Designing a minibinder against a Legionella sensory histidine-kinase / response regulator

Target sequence: MSYPIHILIVEDSEIAQMAIEASLAQHGCIVDVAHDAECALQKAHSHHYDVILMDINLGSGLDGFDLAAQIKSQSVLNKKTSIAAVTSHIEPEYRDKAKAVGMVGYFNKPFTHQHAEKIVGFVKNNQLVRILSHMK

Starting binder, 94 residues: MKLKEFKEKLLKAGDKYIDPKDRKKFKKEFKEDWKLYSSDDPDDEIFLDDNEKSLYLFAFASFLNTLMKYTPLDEEEFEEIAKELRDILKEFVD

Structure prediction before any mutation:
Amino acid sequence: MSYPIHILIVEDSEIAQMAIEASLAQHGCIVDVAHDAECALQKAHSHHYDVILMDINLGSGLDGFDLAAQIKSQSVLNKKTSIAAVTSHIEPEYRDKAKAVGMVGYFNKPFTHQHAEKIVGFVKNNQLVRILSHMK
Amino acid sequence: MKLKEFKEKLLKAGDKYIDPKDRKKFKKEFKEDWKLYSSDDPDDEIFLDDNEKSLYLFAFASFLNTLMKYTPLDEEEFEEIAKELRDILKEFVD
Repeated sequence: MSYPIHILIVEDSEIAQMAIEASLAQHGCIVDVAHDAECALQKAHSHHYDVILMDINLGSGLDGFDLAAQIKSQSVLNKKTSIAAVTSHIEPEYRDKAKAVGMVGYFNKPFTHQHAEKIVGFVKNNQLVRILSHMK
Repeated sequence: MKLKEFKEKLLKAGDKYIDPKDRKKFKKEFKEDWKLYSSDDPDDEIFLDDNEKSLYLFAFASFLNTLMKYTPLDEEEFEEIAKELRDILKEFVD
């Protein structure tokens, strides 16, 4: 009855991508990777994801906060998709901004197995909360 | 009413759906799932909605997801169990 969780990782570091992907695969997740904002937008336009893991610092161009806002406003498939930050920024104002723009979480790099367990569990529980909220 | 008491009532009500040999493992797994989120630390990685009703709903969802690992349910069976356990939820969110 359960379907695998589909996750989009937006991350420009190949080593960080591999670490996040490996941790999530141990939980049976199907993972897509976008190494920049343009790729992430194309994938979000074409596929639905259960959660998007977003680096705030994407090199040049759009930052992760701007990208998250664009996905929520422009993607028919992902306007309700949960977005969590995975980032090297430790300054409290970044965490506050993530919360203010409606992200569901903020994970400091390096992304660990425990981080993966936490976000996957949250996604599964949150999906069920939505179902339960509409019952009777 | 306290969230801990709610979780204990869920565990007791759930026993009839769980093979007796698996009950200890189920209880441990449910408590460990909650350990991931039951932090008063404002710096926790997940921004859990701190509304009391939302916390009880999340605990209820966590319980059901854990239960389904031990008893494969069709959609009708899931709805029956969810309705029964929701009566427990109503005691805490009224």

All structures and outcomes here are computed predictions, not experimental measurements.

Round 1. Q: Characterise the predicted binding outcome of the binder swaps E45M/F58W/F78V. A: Essentially unchanged binding, so the starting design remains the incumbent, the best so far. M45 keeps the backbone hydrogen bond to target Y106 but gives up glutamate's links to H115 and K118. W58 extends its reach to target N126 and V129, while V78 lets go of L128. Gains and losses may cancel.

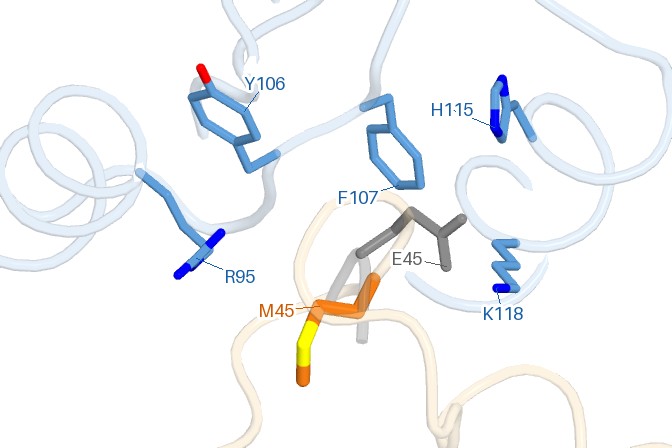
E45M, with the old side chain gray, the new one orange, and target R95, Y106, F107, H115 and K118 blue. Only one of the repeated predictions is pictured each time, with dashes for its possible hydrogen bonds; some don't hold up in repeat predictions, and the text doesn't count them.

Round 2. Q: In your opinion, does N65G push predicted affinity up or down? A: Down. In the binder's third helix, N65 hydrogen-bonds to target N125 and the backbone of K124. The variant cannot be placed reliably, but glycine has no amide side chain to make those bonds and may also loosen the helix.

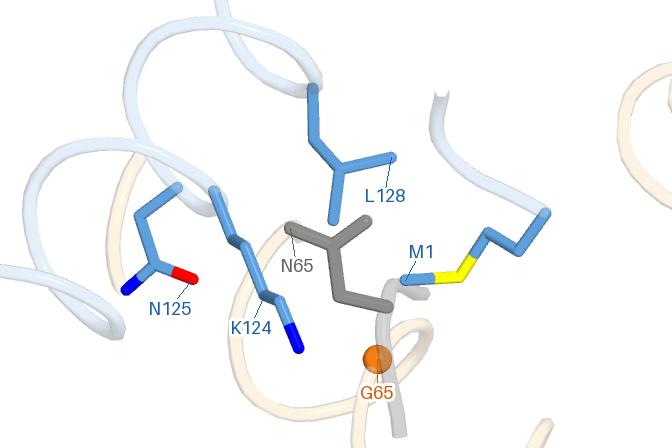
N65G beside target M1, K124, N125 and L128.

Round 3. Q: May I ask whether L36Y reduces the binder's modelled hold on the target? A: Yes, the hold is reduced. L36, in the second helix, rests against target E117 and K118, whose side chains have hydrocarbon stems beneath their charged tips. The variant's position is uncertain; tyrosine may be a poor shape for that surface.

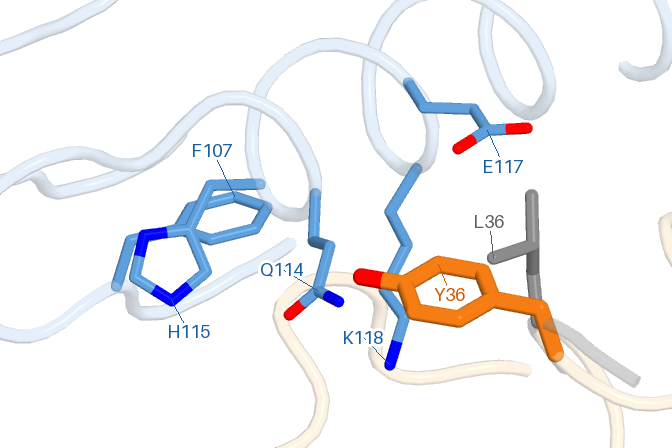
L36Y laid onto the earlier design's pose, with target F107, Q114, H115, E117 and K118.

Round 4. Q: Characterise the predicted outcome of I46S. A: Greatly impaired binding. I46, on a short binder strand, nestles against target F107, K118 and F122. No dependable binding arrangement emerges with serine, which is probably too small and polar to cover this largely hydrophobic patch.

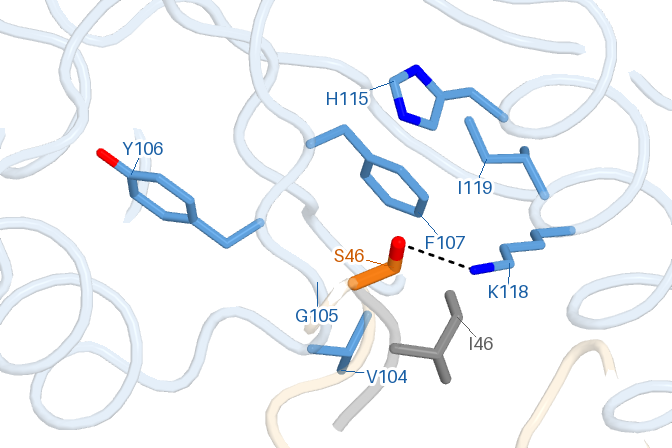
I46S among target V104, G105, Y106, F107, H115, K118 and I119.

Round 5. Q: Which way would you expect L36I to move affinity? A: Down, in the prediction, and again the complex is too uncertain to read. Isoleucine matches leucine in size and greasiness but branches closer to the backbone. Taken with L36Y, this suggests that the fit against target E117 and K118 depends on leucine's particular shape.

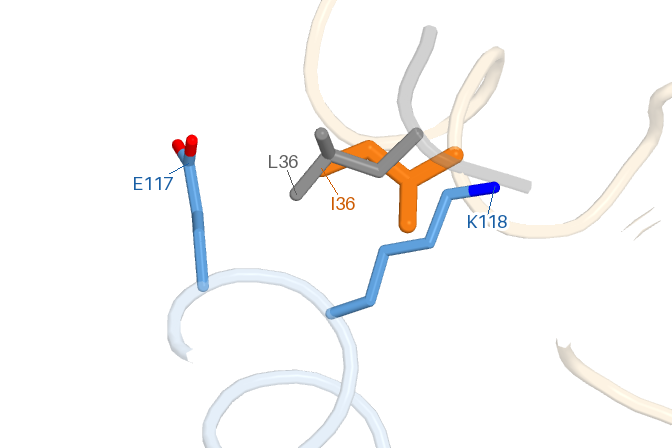
L36I next to target E117 and K118.

Round 6. Q: Does F47P weaken the computed hold? A: Yes, severely. F47, in the loop just after the strand, lies among target R95, A98, K99 and M103 to Y106, and pairs its backbone with V104. The variant has no trustworthy placement. Proline lacks both the aromatic ring and a backbone NH, and either loss could matter.

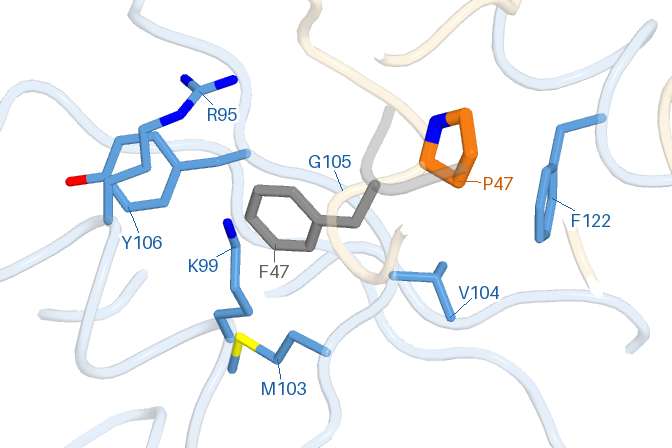
F47P with target R95, K99, M103, V104, G105, Y106 and F122.

Round 7. Q: Characterise the predicted outcome of D44G. A: Greatly improved binding, and this becomes the incumbent. D44, on the binder strand, had a salt bridge to target K118 and a backbone bond to R95. G44 instead bonds to K118 through its backbone, binder D41 takes over the salt bridge, and binder P42 and D43 gain backbone bonds to target N108. Glycine's small size and flexibility plausibly let this segment settle into a better arrangement.

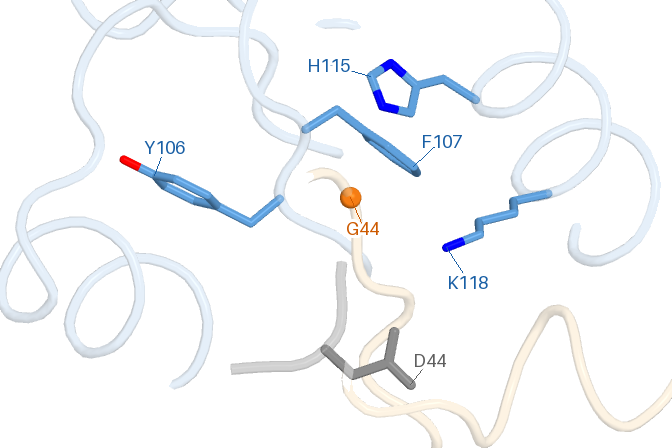
D44G, the old binder laid onto the new pose, with target Y106, F107, H115 and K118.

Round 8. Q: What is your view of D43L/F60V/L64A: predicted affinity up or down? A: Down. In the loop, L43 keeps its backbone bonds but loses aspartate's side-chain bond to target H115. In the third helix, V60 still meets target L132, whereas A64 leaves L132 and only grazes L128. Both polar and hydrophobic contacts suffer, so no single swap can be blamed.

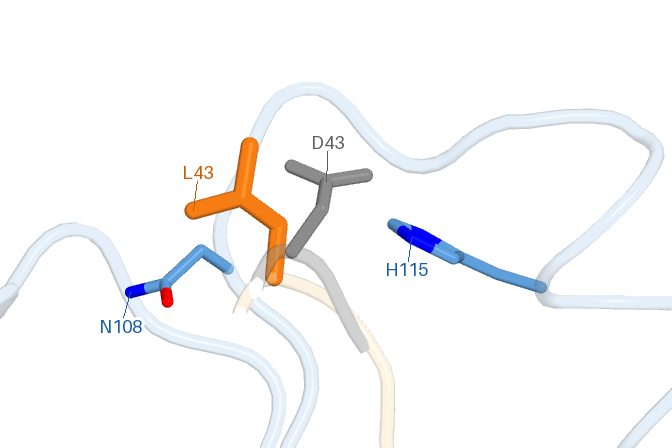
D43L beside target N108 and H115.

Round 9. Q: Might I ask if L48A loosens the modelled hold? A: Yes, by a large margin. The binder's loop residue L48 leans on target F122, and alanine is too short to keep that contact. Binder I46 also slips off target K118, suggesting that leucine helps seat the neighbouring strand.

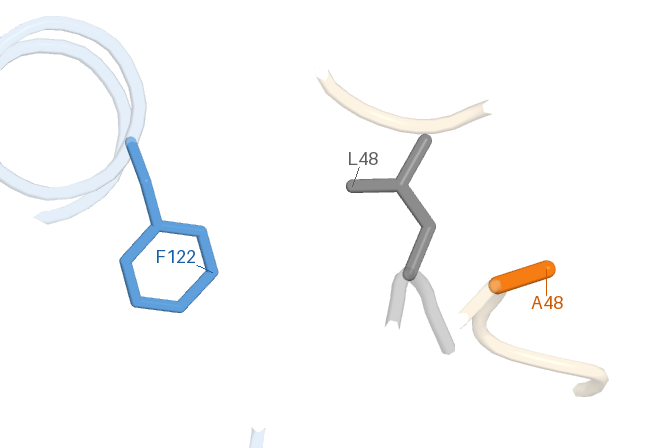
L48A and target F122.

Round 10. Q: Characterise the predicted outcome of Y37E. A: Greatly impaired binding. From the second helix, Y37 covers target G121 and F122 and hydrogen-bonds to N125 and the G121 backbone. E37 makes no lasting contact. A flat ring probably suits the surface left open by the target's glycine far better than a flexible, charged side chain does.

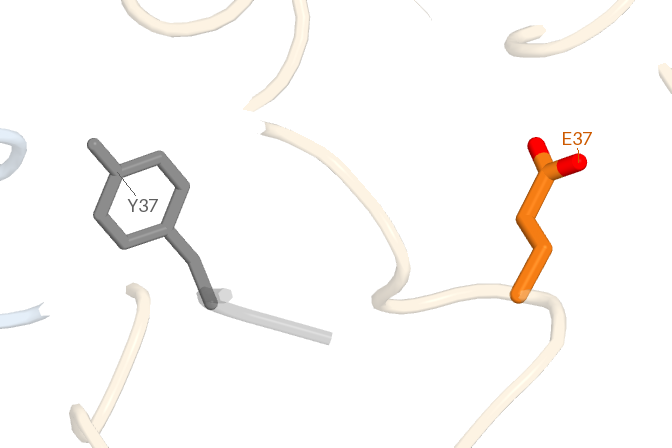
Y37E, the old binder laid onto the new pose, with no target residue close enough to draw.

Round 11. Q: Would you say K2R sends predicted affinity up or down? A: Up, and the swap joins D44G in the incumbent. Neither lysine nor arginine at this position near the binder's N-terminus engages the target. Binder L57 newly touches target L132, but the contacts do not explain how the swap helps.

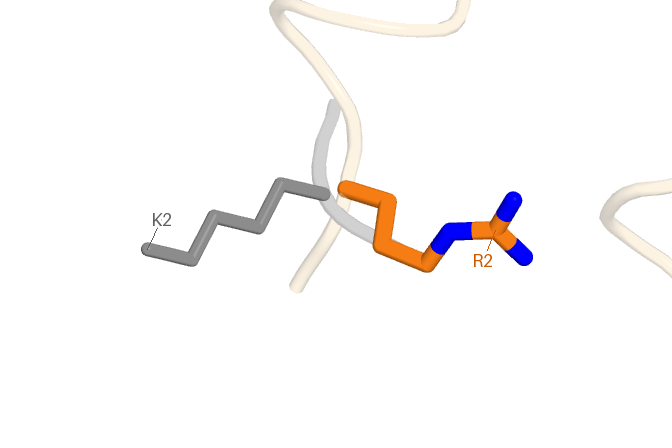
K2R, with no target residue near enough to be shown.

Round 12. Q: Does D33T reduce the computed hold? A: Yes, it does. D33, in the second helix, hydrogen-bonds to target N125, and threonine makes no replacement contact. Binder Y37 loses its own bond to N125 too, so aspartate may help organise the polar network around that residue.

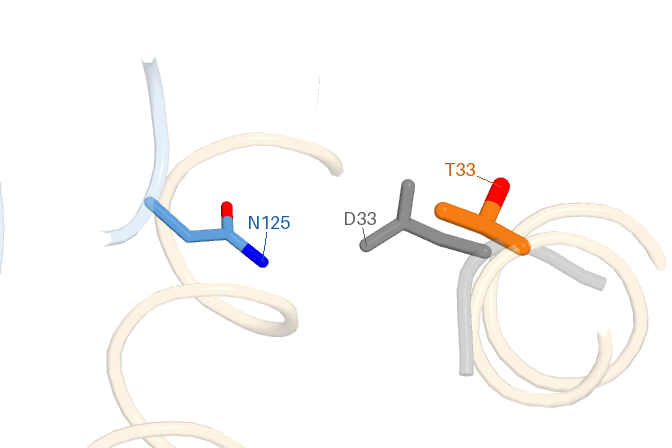
D33T beside target N125.

Round 13. Q: Characterise the predicted outcome of G44W. A: Greatly impaired binding. Tryptophan presses against target F107, H115 and K118, but the glycine's backbone bond to K118 disappears, as does the salt bridge from binder D41. The added surface apparently cannot repay the disruption of the arrangement that glycine allows.

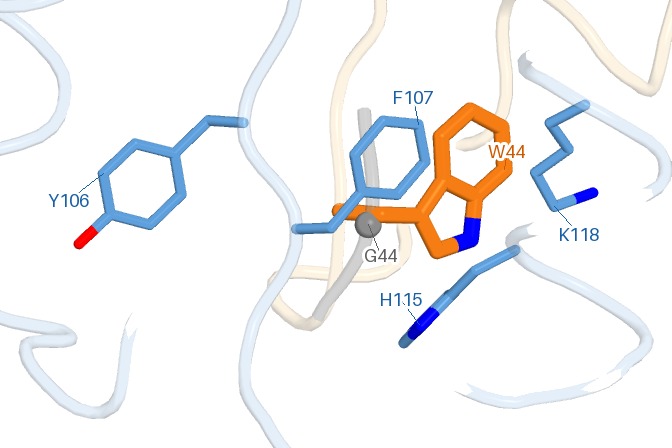
G44W with target Y106, F107, H115 and K118.

Round 14. Q: I'd welcome your opinion on L48P: does predicted affinity rise or fall? A: It falls steeply. Proline abandons target F122 and merely brushes K99, while binder D33 and D43 lose bonds to target N125 and H115. As with alanine, the likely cost is losing leucine's reach to F122, and proline may also distort the loop.

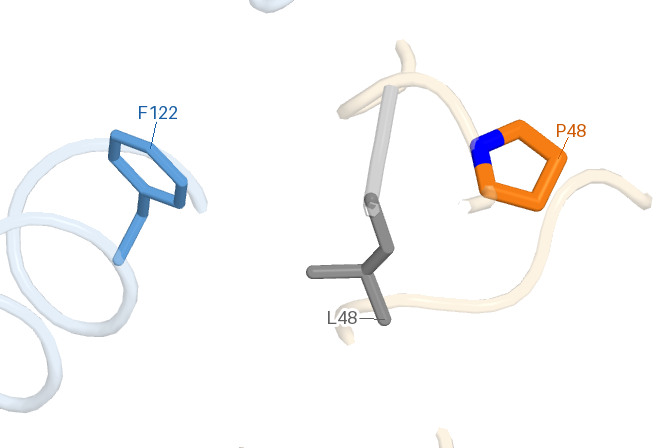
L48P and target F122.

Round 15. Q: If you don't mind my asking, does N65L weaken the modelled hold? A: Yes, the hold is weaker. Leucine sits against target K124, N125 and L128 but cannot make asparagine's hydrogen bonds, and binder D33 and Y37 also lose theirs to N125. Together with N65G, this suggests that the site needs polar bonding and that filling the space is not enough.

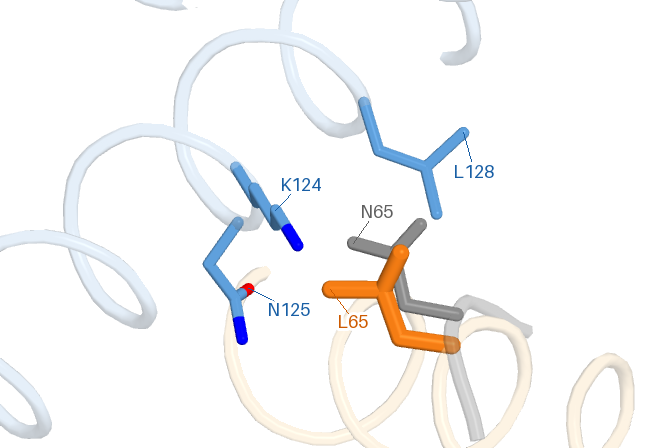
N65L against target K124, N125 and L128.

Round 16. Q: Characterise the predicted outcome of G44K. A: Greatly impaired binding. The backbone of K44 bonds to target R95 instead of K118, as that of D44 did, and binder Y37 comes away from target G121. Acidic, aromatic and basic residues all trail glycine here, which points to a need for no side chain at all.

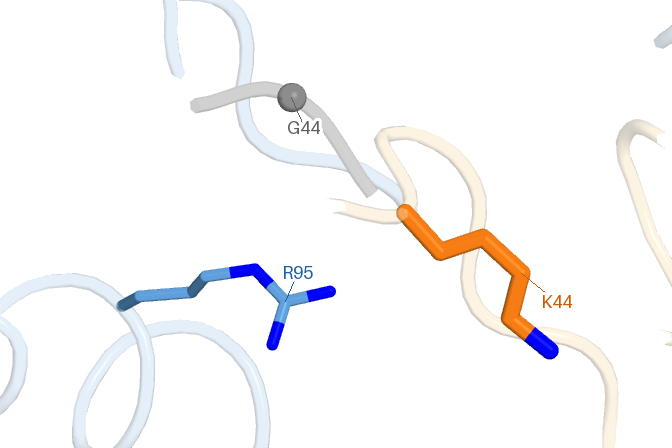
G44K, the old binder laid onto the new pose, with target R95.

Round 17. Q: Up or down for predicted affinity with L64V? A: Sharply down. L64 spans target L128 and L132, while valine reaches only L128, and binder L57 also parts from L132. Shorter reach probably matters, but the swaps that included L64A cost less, so valine's poor suitability for helices may add to the damage.

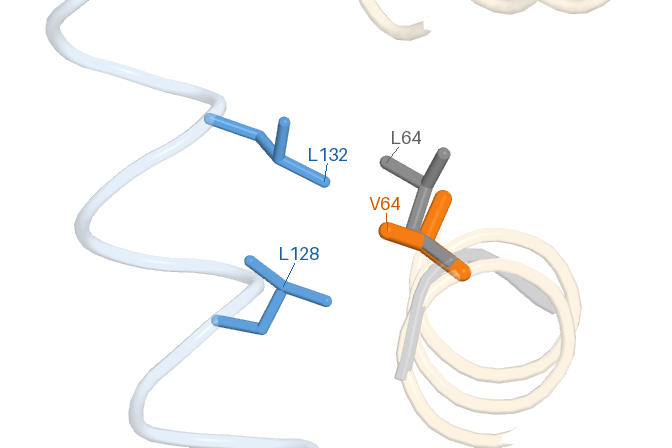
L64V with target L128 and L132.

Round 18. Q: Is the computed hold reduced by I46F/F60W/E79D? A: Yes, greatly. F46 adds target V104 to isoleucine's partners, W60 stays on L132, and D79 in the fourth helix settles closer to M135. Yet binder L48 loses target F122, L57 loses L132 and D33 loses N125. The larger rings may crowd their neighbours, though the swaps cannot be judged separately.

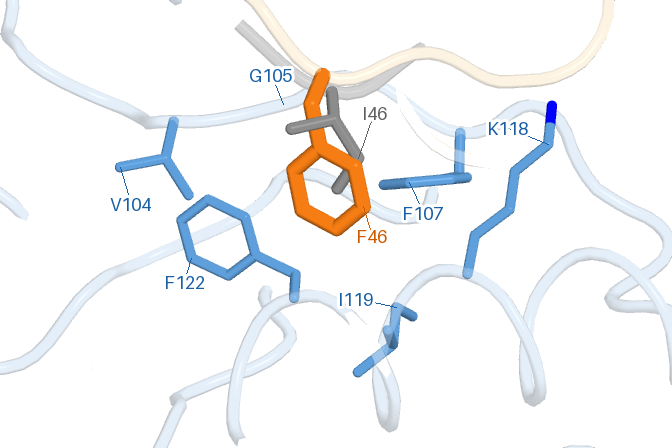
I46F among target V104, G105, F107, K118, I119 and F122.

Round 19. Q: Characterise the predicted outcome of E45V/A82V/K90D. A: Improved binding, and all three swaps enter the incumbent. V45, a residue well suited to strands, keeps the backbone pairing with target Y106 and trades a salt bridge to R95 for nonpolar contact with it. In the fourth helix, V82 sits snugly on target L132 and M135, which alanine only skimmed, while position 90 stays clear of the target. Better packing is a plausible cause, but the credit belongs to the set.

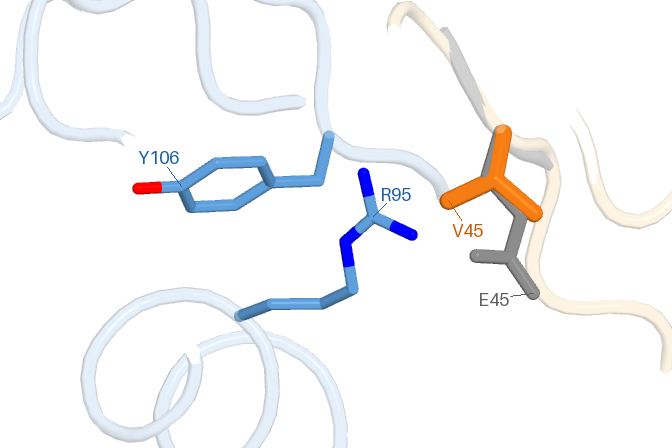
E45V beside target R95 and Y106.

The best design overall carries K2R/D44G/E45V/A82V/K90D and is predicted to bind far better than the starting one.

Final binder: MRLKEFKEKLLKAGDKYIDPKDRKKFKKEFKEDWKLYSSDDPDGVIFLDDNEKSLYLFAFASFLNTLMKYTPLDEEEFEEIVKELRDILDEFVD

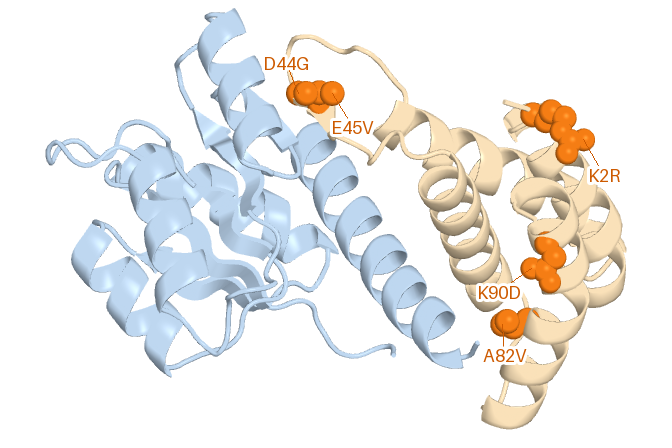
The whole final complex, with the target pale blue, the binder pale orange and the side chains that differ from the start as orange spheres.

What does this target want from a binder? Along its strand from V104 to N108, the predictions favor backbone pairing, supplied by binder D43, V45 and F47. They favor glycine at binder position 44, with D41 close by to meet target K118. Hydrophobic side chains complete this region: phenylalanine at 47 beside target A98 and K99, isoleucine at 46, and leucine at 48 reaching target F122.

Along the target's C-terminal helices, the predictions favor binder L36 against E117 and K118, binder Y37 over G121 and F122, and hydrogen bonds to N125 from binder D33, Y37 and N65. Further along, target L128, L132 and M135 call for hydrophobic cover, from a full-length leucine at binder position 64 and possibly valine at 82. Arginine at binder position 2 is also favored, for no evident reason.

The changes to avoid, by these predictions, are adding a side chain at binder position 44, putting proline at 47 or 48, shrinking 46, 48 or 64, reshaping L36, and removing the polar partners of target N125. Extra bulk is no guarantee of a gain when it displaces contacts that already fit.